Biochemist: What is the tyrosine in the middle of this site?

Structural biologist: It sits on a strand of TssD, a type VI secretion system tube protein from Aquimarina. Our 83-residue minibinder pairs a strand with that one and lays helices alongside. Every structure and binding outcome here is computed, and none is measured.

Biochemist: The target sequence is: MIQGTLDLDGESIKVVNYHYLITQGTDHNGMVHSSPVAGKITVSLEVTKAQDTMLNDWALSRTATKKGELHIMDSKGMQVRKKIGFDFGYCVRYEDSMETEGTSQNIVRIVISCGQVGFGDAAKHENNWPQVRQN

The starting binder is: SLPFSIEEIRERFARLLAQSFEAAMEFVIELMEQAAADGEGFEFEDTFNANDEEETEESWRRRDRRNFRRFLRAIERRQAAAQ

Predicted structure:
Amino acid sequence: MIQGTLDLDGESIKVVNYHYLITQGTDHNGMVHSSPVAGKITVSLEVTKAQDTMLNDWALSRTATKKGELHIMDSKGMQVRKKIGFDFGYCVRYEDSMETEGTSQNIVRIVISCGQVGFGDAAKHENNWPQVRQN
Amino acid sequence: SLPFSIEEIRERFARLLAQSFEAAMEFVIELMEQAAADGEGFEFEDTFNANDEEETEESWRRRDRRNFRRFLRAIERRQAAAQ
Repeated sequence: MIQGTLDLDGESIKVVNYHYLITQGTDHNGMVHSSPVAGKITVSLEVTKAQDTMLNDWALSRTATKKGELHIMDSKGMQVRKKIGFDFGYCVRYEDSMETEGTSQNIVRIVISCGQVGFGDAAKHENNWPQVRQN
Repeated sequence: SLPFSIEEIRERFARLLAQSFEAAMEFVIELMEQAAADGEGFEFEDTFNANDEEETEESWRRRDRRNFRRFLRAIERRQAAAQ
């Protein structure tokens, strides 16, 4: 079984699936200045109670941003196949969905809108979103 | 318009993806930045499902190639329409 994790705030959260979208900001036809490259990451997570609480608190905050990293690994080699980093991530949607067979962990689905993305050792790509002052 | 022909883009993706997913994604970002400079917009999608039963190198590469091929088709359609 392929393994995925989301590293977030010192937690390593099991990823069931993700849909990852990278877009240009094309709200105006003919964007002539540098357009942002923005990330929208929809993830389904198998969470503990503590992880669920943290995600719910993040989703309720209008100002909290988080830095995180998705790791996709094979089941036996512990080889990282994909590494997707983000920063200035807002949790813009939170759904507590019971898609399990009623046996083990809660499945939570979140949408992360992030201001910065990066892949492996590549430099992170910023967008031009207004940034809340850091601390 | 992009500074690359469709054939150049296709061949470069094949080469970069053979190296790593991340190398191919750097090229996706480069293409998106170039398209934005020309007033064009593209989207790239990637998906993952832990319940996927196949863990062979072939299945990994096939899933990635599918996503990159979808992105390439969007570019081809845009360039053909601008013709």

Each trial puts replacements into the incumbent, the best binder so far. Would Phe48 to Lys with Glu55 to Ser be a step backward?

Structural biologist: Yes, predicted binding worsens greatly, and no reliable pose emerges. The binder's strand residue Phe48 packs against target Ile2, Tyr18 and Ile72, while its loop residue Glu55 hydrogen-bonds to Ile2's backbone. Lysine probably suits that greasy patch poorly, but the replacements can't be separated.

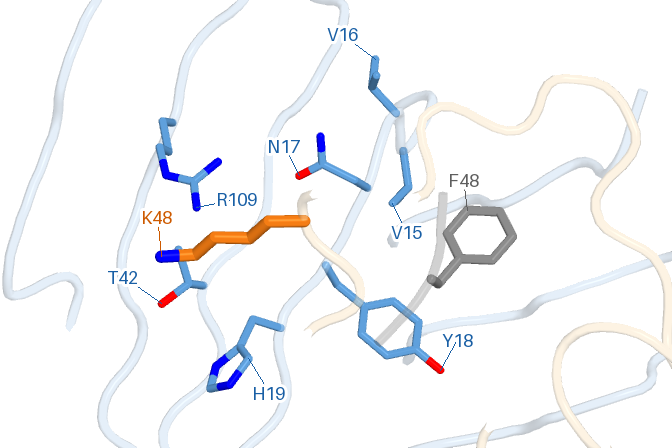
Phe48 to Lys, overlaid on the earlier pose near target Val15 to His19, with the old side chain gray, the new orange and target residues blue. Throughout, dashed lines are the polar contacts of just the one model drawn; a bond that most other predictions lack is treated as absent in the text.

Biochemist: If the binder carried Met32 to Leu and Thr47 to Ser, would binding get stronger?

Structural biologist: Yes, it is predicted to, and this becomes the incumbent. On the second helix, leucine keeps target Ile22 and trades Gln24 for Thr23 and Val37, plausibly a better hydrophobic fit. Serine, like threonine, touches target His19. Neither earns the credit alone.

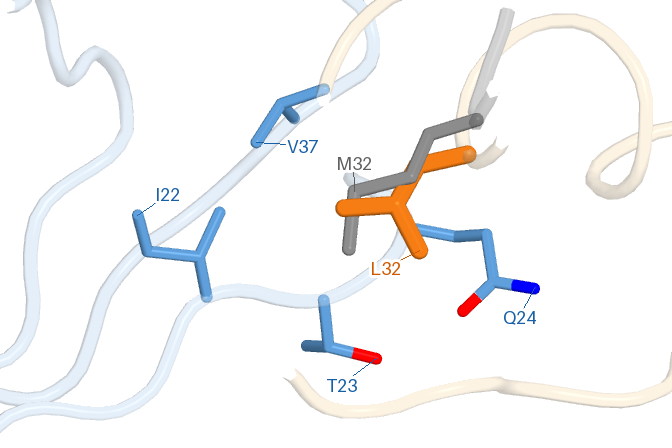
Met32 to Leu beside target Ile22, Thr23, Gln24 and Val37.

Biochemist: With Asp46 to His, would the binder hold on more firmly?

Structural biologist: No, far less firmly in the model. From the binder's strand, aspartate hydrogen-bonds to target Tyr18 and Tyr20 and forms a salt bridge with Lys82. Histidine keeps the backbone pairing but loses the bridge and the side-chain bond to Tyr20, suggesting the negative charge matters.

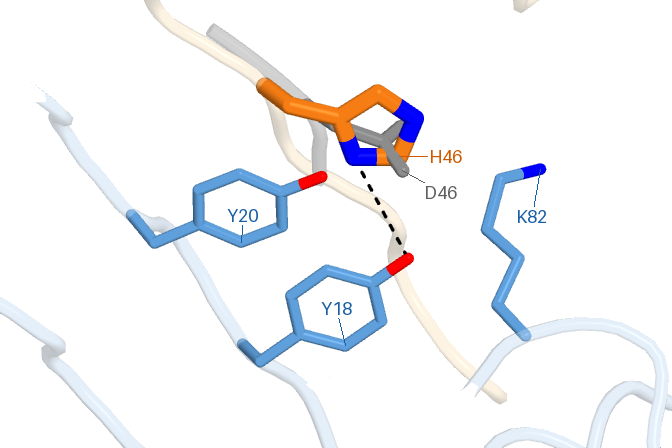
Asp46 to His beside target Tyr18, Tyr20 and Lys82.

Biochemist: Is the variant with Met25 to Gln and Glu55 to Gln a stronger binder?

Structural biologist: No, it's predicted to be weaker. Position 25, on the second helix, gives up target Phe119 for Ile22 and a hydrogen bond to Tyr20. Position 55 leaves target Asp74 and Ser75 and bonds to Ile2's backbone. Either could be responsible.

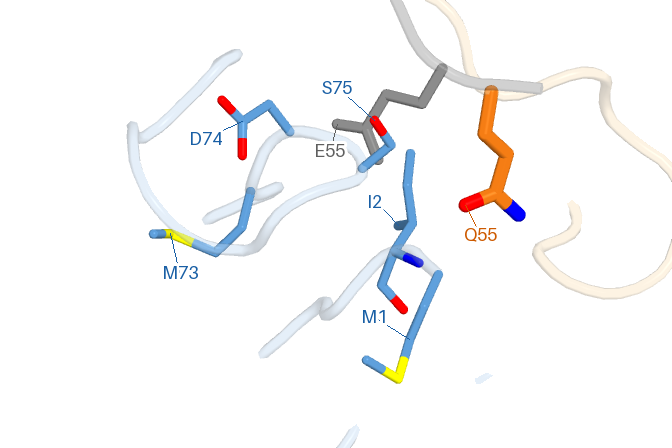
Glu55 to Gln near target Ile2, Asp74 and Ser75.

Biochemist: What's the binding outcome of Leu32 to Met with Gly41 to Glu?

Structural biologist: No meaningful predicted shift, so the incumbent stays. Methionine swaps target Val37 for Gln24, and loop position 41 only grazes Gln24 either way. That cautions against crediting leucine for the earlier gain.

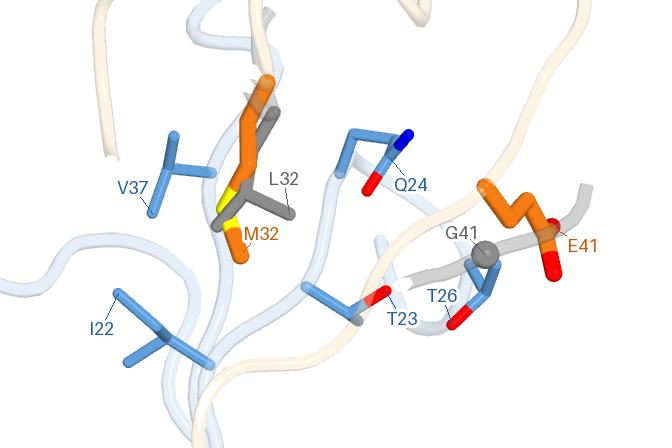
Leu32 to Met and Gly41 to Glu near target Ile22, Gln24 and Val37.

Biochemist: Does Phe21 to Trp help or hurt?

Structural biologist: Neither, by prediction, so it isn't kept. Both rings reach from the second helix to target Lys82 and Phe119. Tryptophan adds Ile84, without evident benefit.

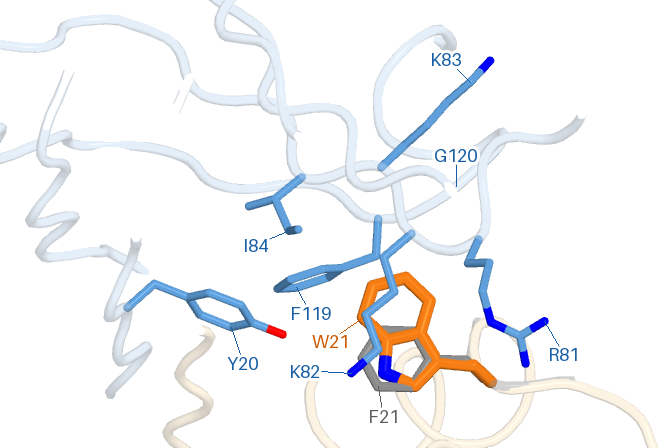
Phe21 to Trp beside target Lys82, Ile84 and Phe119.

Biochemist: Would Glu45 to Leu with Phe48 to Glu be a step backward?

Structural biologist: Yes, a large predicted one, leaving no trustworthy pose. In the incumbent's strand, Glu45 rests on target Leu21, and Phe48 on Ile2, Gln3 and Tyr18. Burying a charge at 48 is again a suspect, and again it isn't isolated.

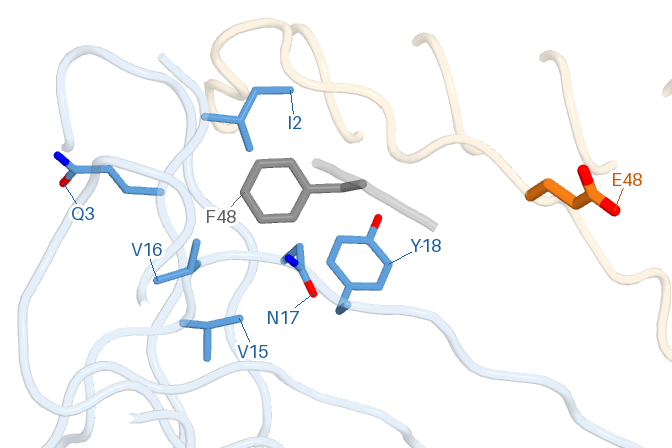
Phe48 to Glu, overlaid on the earlier pose near target Ile2, Gln3 and Tyr18.

Biochemist: If the binder carried Phe21 to Glu and Trp60 to Glu, would binding strengthen?

Structural biologist: No, it is expected to weaken sharply. Position 21 loses target Phe119, though it gains a salt bridge to Arg81. Position 60, on the third helix, loses target Ile2, Ile72 and Lys82 and turns toward Asp74 and Ser75. The new polar contacts apparently can't make up for two aromatic rings.

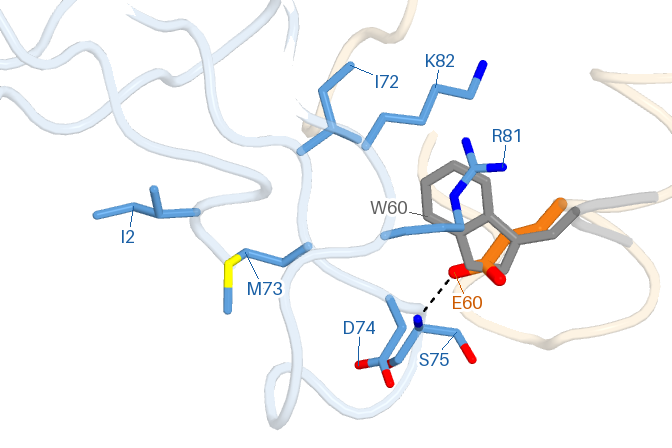
Trp60 to Glu near target Ile2, Ile72, Ser75 and Arg81.

Biochemist: With Met25 to Gln alone, would it hold on more firmly?

Structural biologist: No, much less firmly, the prediction says. Glutamine still touches target Phe119 and adds a hydrogen bond to Tyr20, while the binder's Glu22 and Glu55 lose contacts. I infer that an amide is a poor substitute for a nonpolar side chain here.

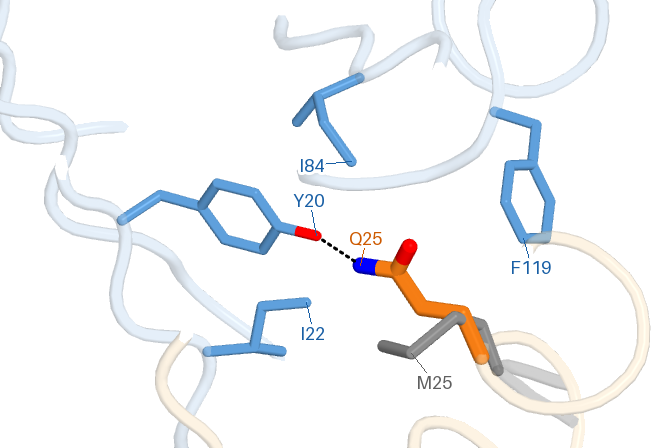
Met25 to Gln beside target Tyr20 and Phe119.

Biochemist: Is the variant with Glu33 to Asp and Phe48 to Val a stronger binder?

Structural biologist: No, it's computed to be far weaker, with no dependable pose. The incumbent's Glu33, on the second helix, touches target Pro36 and Val37. Valine is nonpolar but may be too short to cover target Ile2 and Tyr18; shortening residue 33 could also contribute.

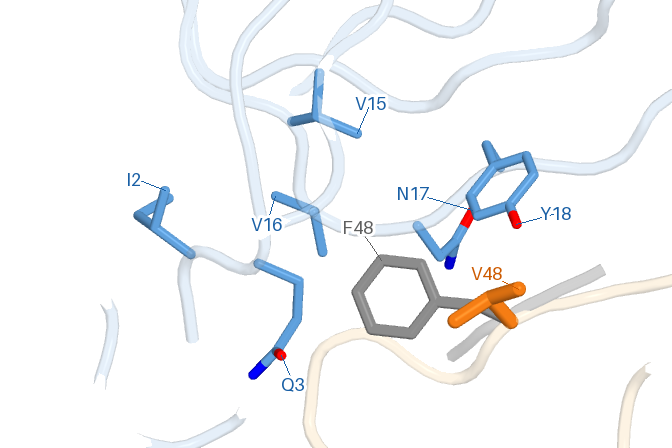
Phe48 to Val near target Ile2, Gln3 and Tyr18.

Biochemist: What's the binding outcome of Phe48 to Met?

Structural biologist: A predicted improvement, and it carries forward. Methionine keeps target Ile2 and Tyr18, along with the backbone pairing, and drops Gln3. Those contacts don't explain the gain, though a long, flexible, nonpolar chain may settle in more easily.

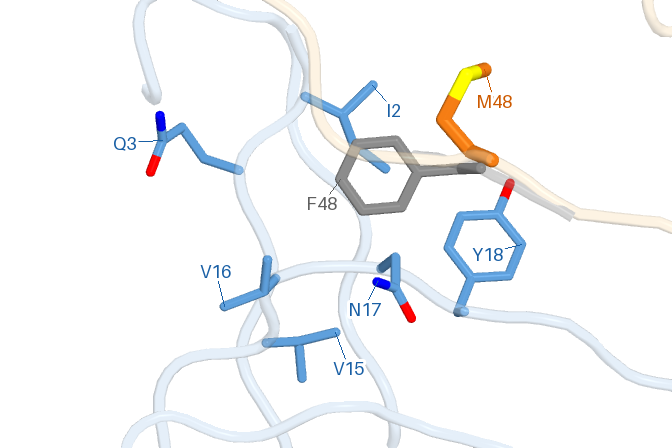
Phe48 to Met beside target Ile2, Gln3 and Tyr18.

Biochemist: Does Ala35 to Pro with Ser47 to Asn help or hurt?

Structural biologist: It hurts badly in the model, and the pose moves. Ala35 has no steady target contact, but proline could distort its helix, and the binder's nearby contacts with target Thr23 and Gln24 are lost. Asparagine only brushes target His19, where serine packs, so the blame stays open.

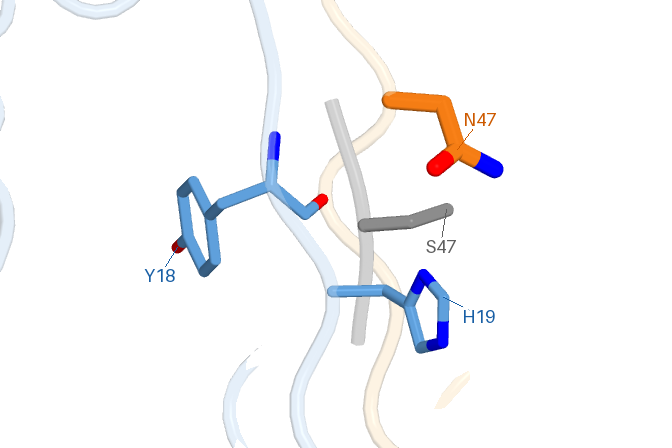
Ser47 to Asn near target Tyr18 and His19.

Biochemist: Would Asp46 to His be a step backward now that the binder has Met48?

Structural biologist: Yes, predicted binding worsens steeply, this time without a credible pose. Aspartate's network with target Tyr18, Tyr20 and Lys82 seems important in this background too.

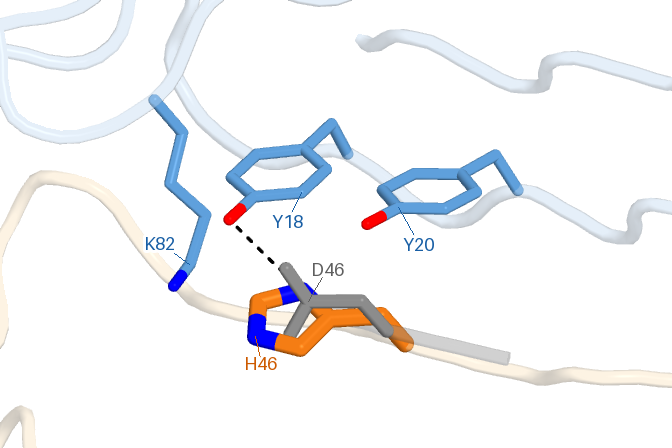
Asp46 to His near target Tyr18, Tyr20 and Lys82.

Biochemist: If the binder carried Met25 to Ile and Gly41 to Ser, would binding get stronger?

Structural biologist: No, modelled binding stays about the same, and the incumbent remains. Isoleucine keeps target Phe119 and adds Ile22, while serine scarcely reaches Thr23. That fits a preference for nonpolar residues at 25.

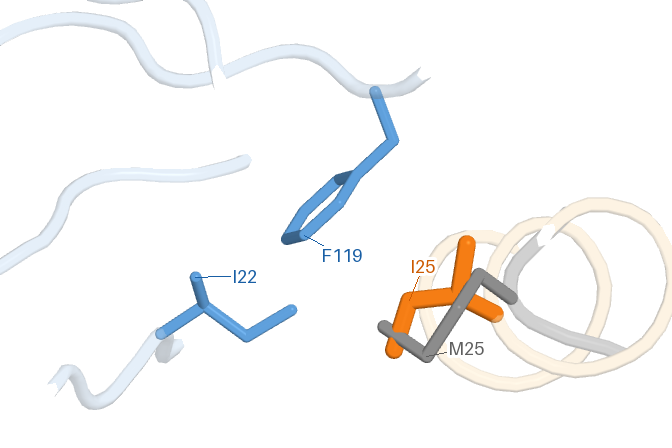
Met25 to Ile beside target Ile22 and Phe119.

Biochemist: With Phe21 to Trp and Ala50 to Leu, would it hold on more firmly?

Structural biologist: Yes, more firmly by prediction, and both enter the incumbent. Tryptophan adds target Lys83 and Ile84. In the loop after the binder's strand, alanine touches only target Val16; leucine keeps that backbone bond and also reaches Ile2, Val15 and Tyr18. Tryptophan alone made no difference earlier, which points toward leucine, but leucine isn't tried separately.

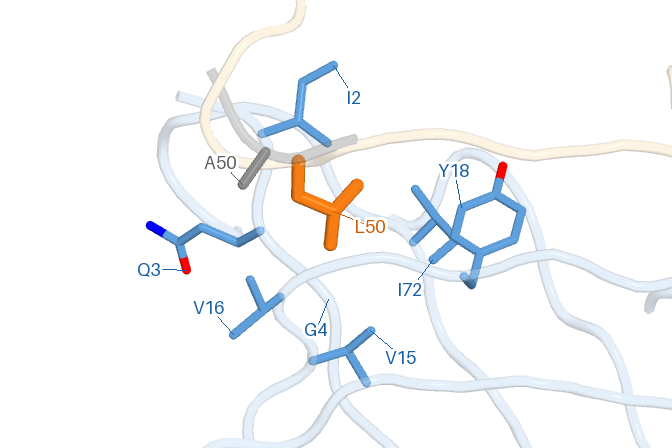
Ala50 to Leu beside target Ile2, Val15, Val16 and Tyr18.

Biochemist: Is the variant with Glu33 to Arg and Asp46 to His a stronger binder?

Structural biologist: No, its predicted binding is far weaker. Arginine loses glutamate's packing on target Pro36, and histidine forfeits the salt bridge to target Lys82. Histidine's earlier results make it the likelier cause, without clearing arginine.

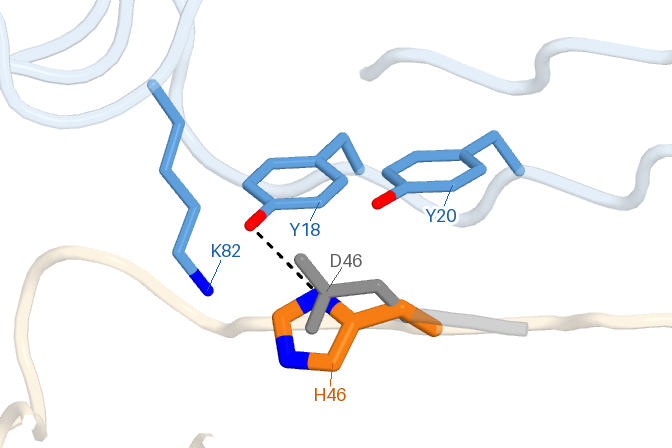
Asp46 to His beside target Tyr18, Tyr20 and Lys82.

Biochemist: What's the binding outcome of Phe42 to Ile with Asp46 to His?

Structural biologist: A predicted reduction. Loop position 42 keeps its backbone hydrogen bond to target Thr23, while position 46 again loses target Lys82. The drop is milder than in the other histidine trials, and the contacts don't show why.

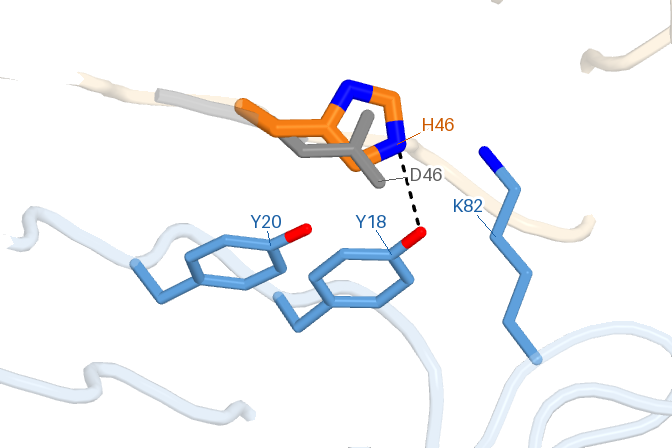
Asp46 to His among target Tyr18, Tyr20 and Lys82.

Biochemist: Which design comes out best overall?

Structural biologist: The one carrying Trp21, Leu32, Ser47, Met48 and Leu50. It is predicted to bind far better than the start, with a confidently modelled interface: SLPFSIEEIRERFARLLAQSWEAAMEFVIELLEQAAADGEGFEFEDSMNLNDEEETEESWRRRDRRNFRRFLRAIERRQAAAQ

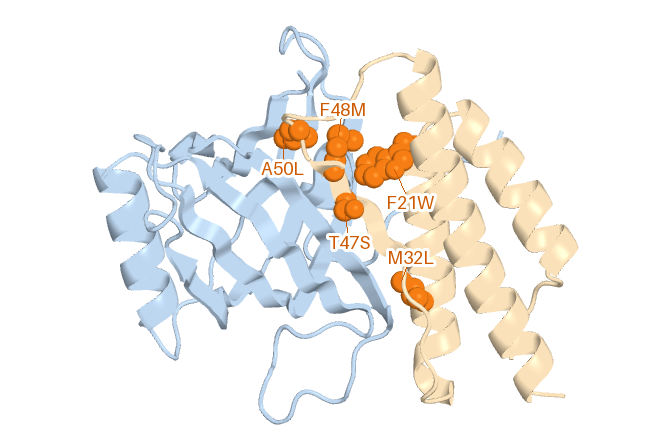
The final complex, with the target pale blue, the binder pale orange and side chains that differ from the start as orange spheres.

Biochemist: So what does this target want from a binder?

Structural biologist: The predictions favor backbone pairing from binder positions 44, 46, 48 and 50 to target Ile22, Tyr20, Tyr18 and Val16. They favor aspartate at 46, facing target Lys82, and sizeable nonpolar side chains over target Ile2 and Tyr18: methionine at 48 and probably leucine at 50.

On the helices, they favor methionine or isoleucine at 25 against target Phe119, leucine or methionine at 32 against target Ile22, and aromatic rings at 21 and 60, though those two are removed only together.

They argue against histidine at 46 and glutamine at 25. On the less certain evidence of paired replacements, they also disfavor charges at 21, 48 and 60, valine at 48 and proline within the second helix.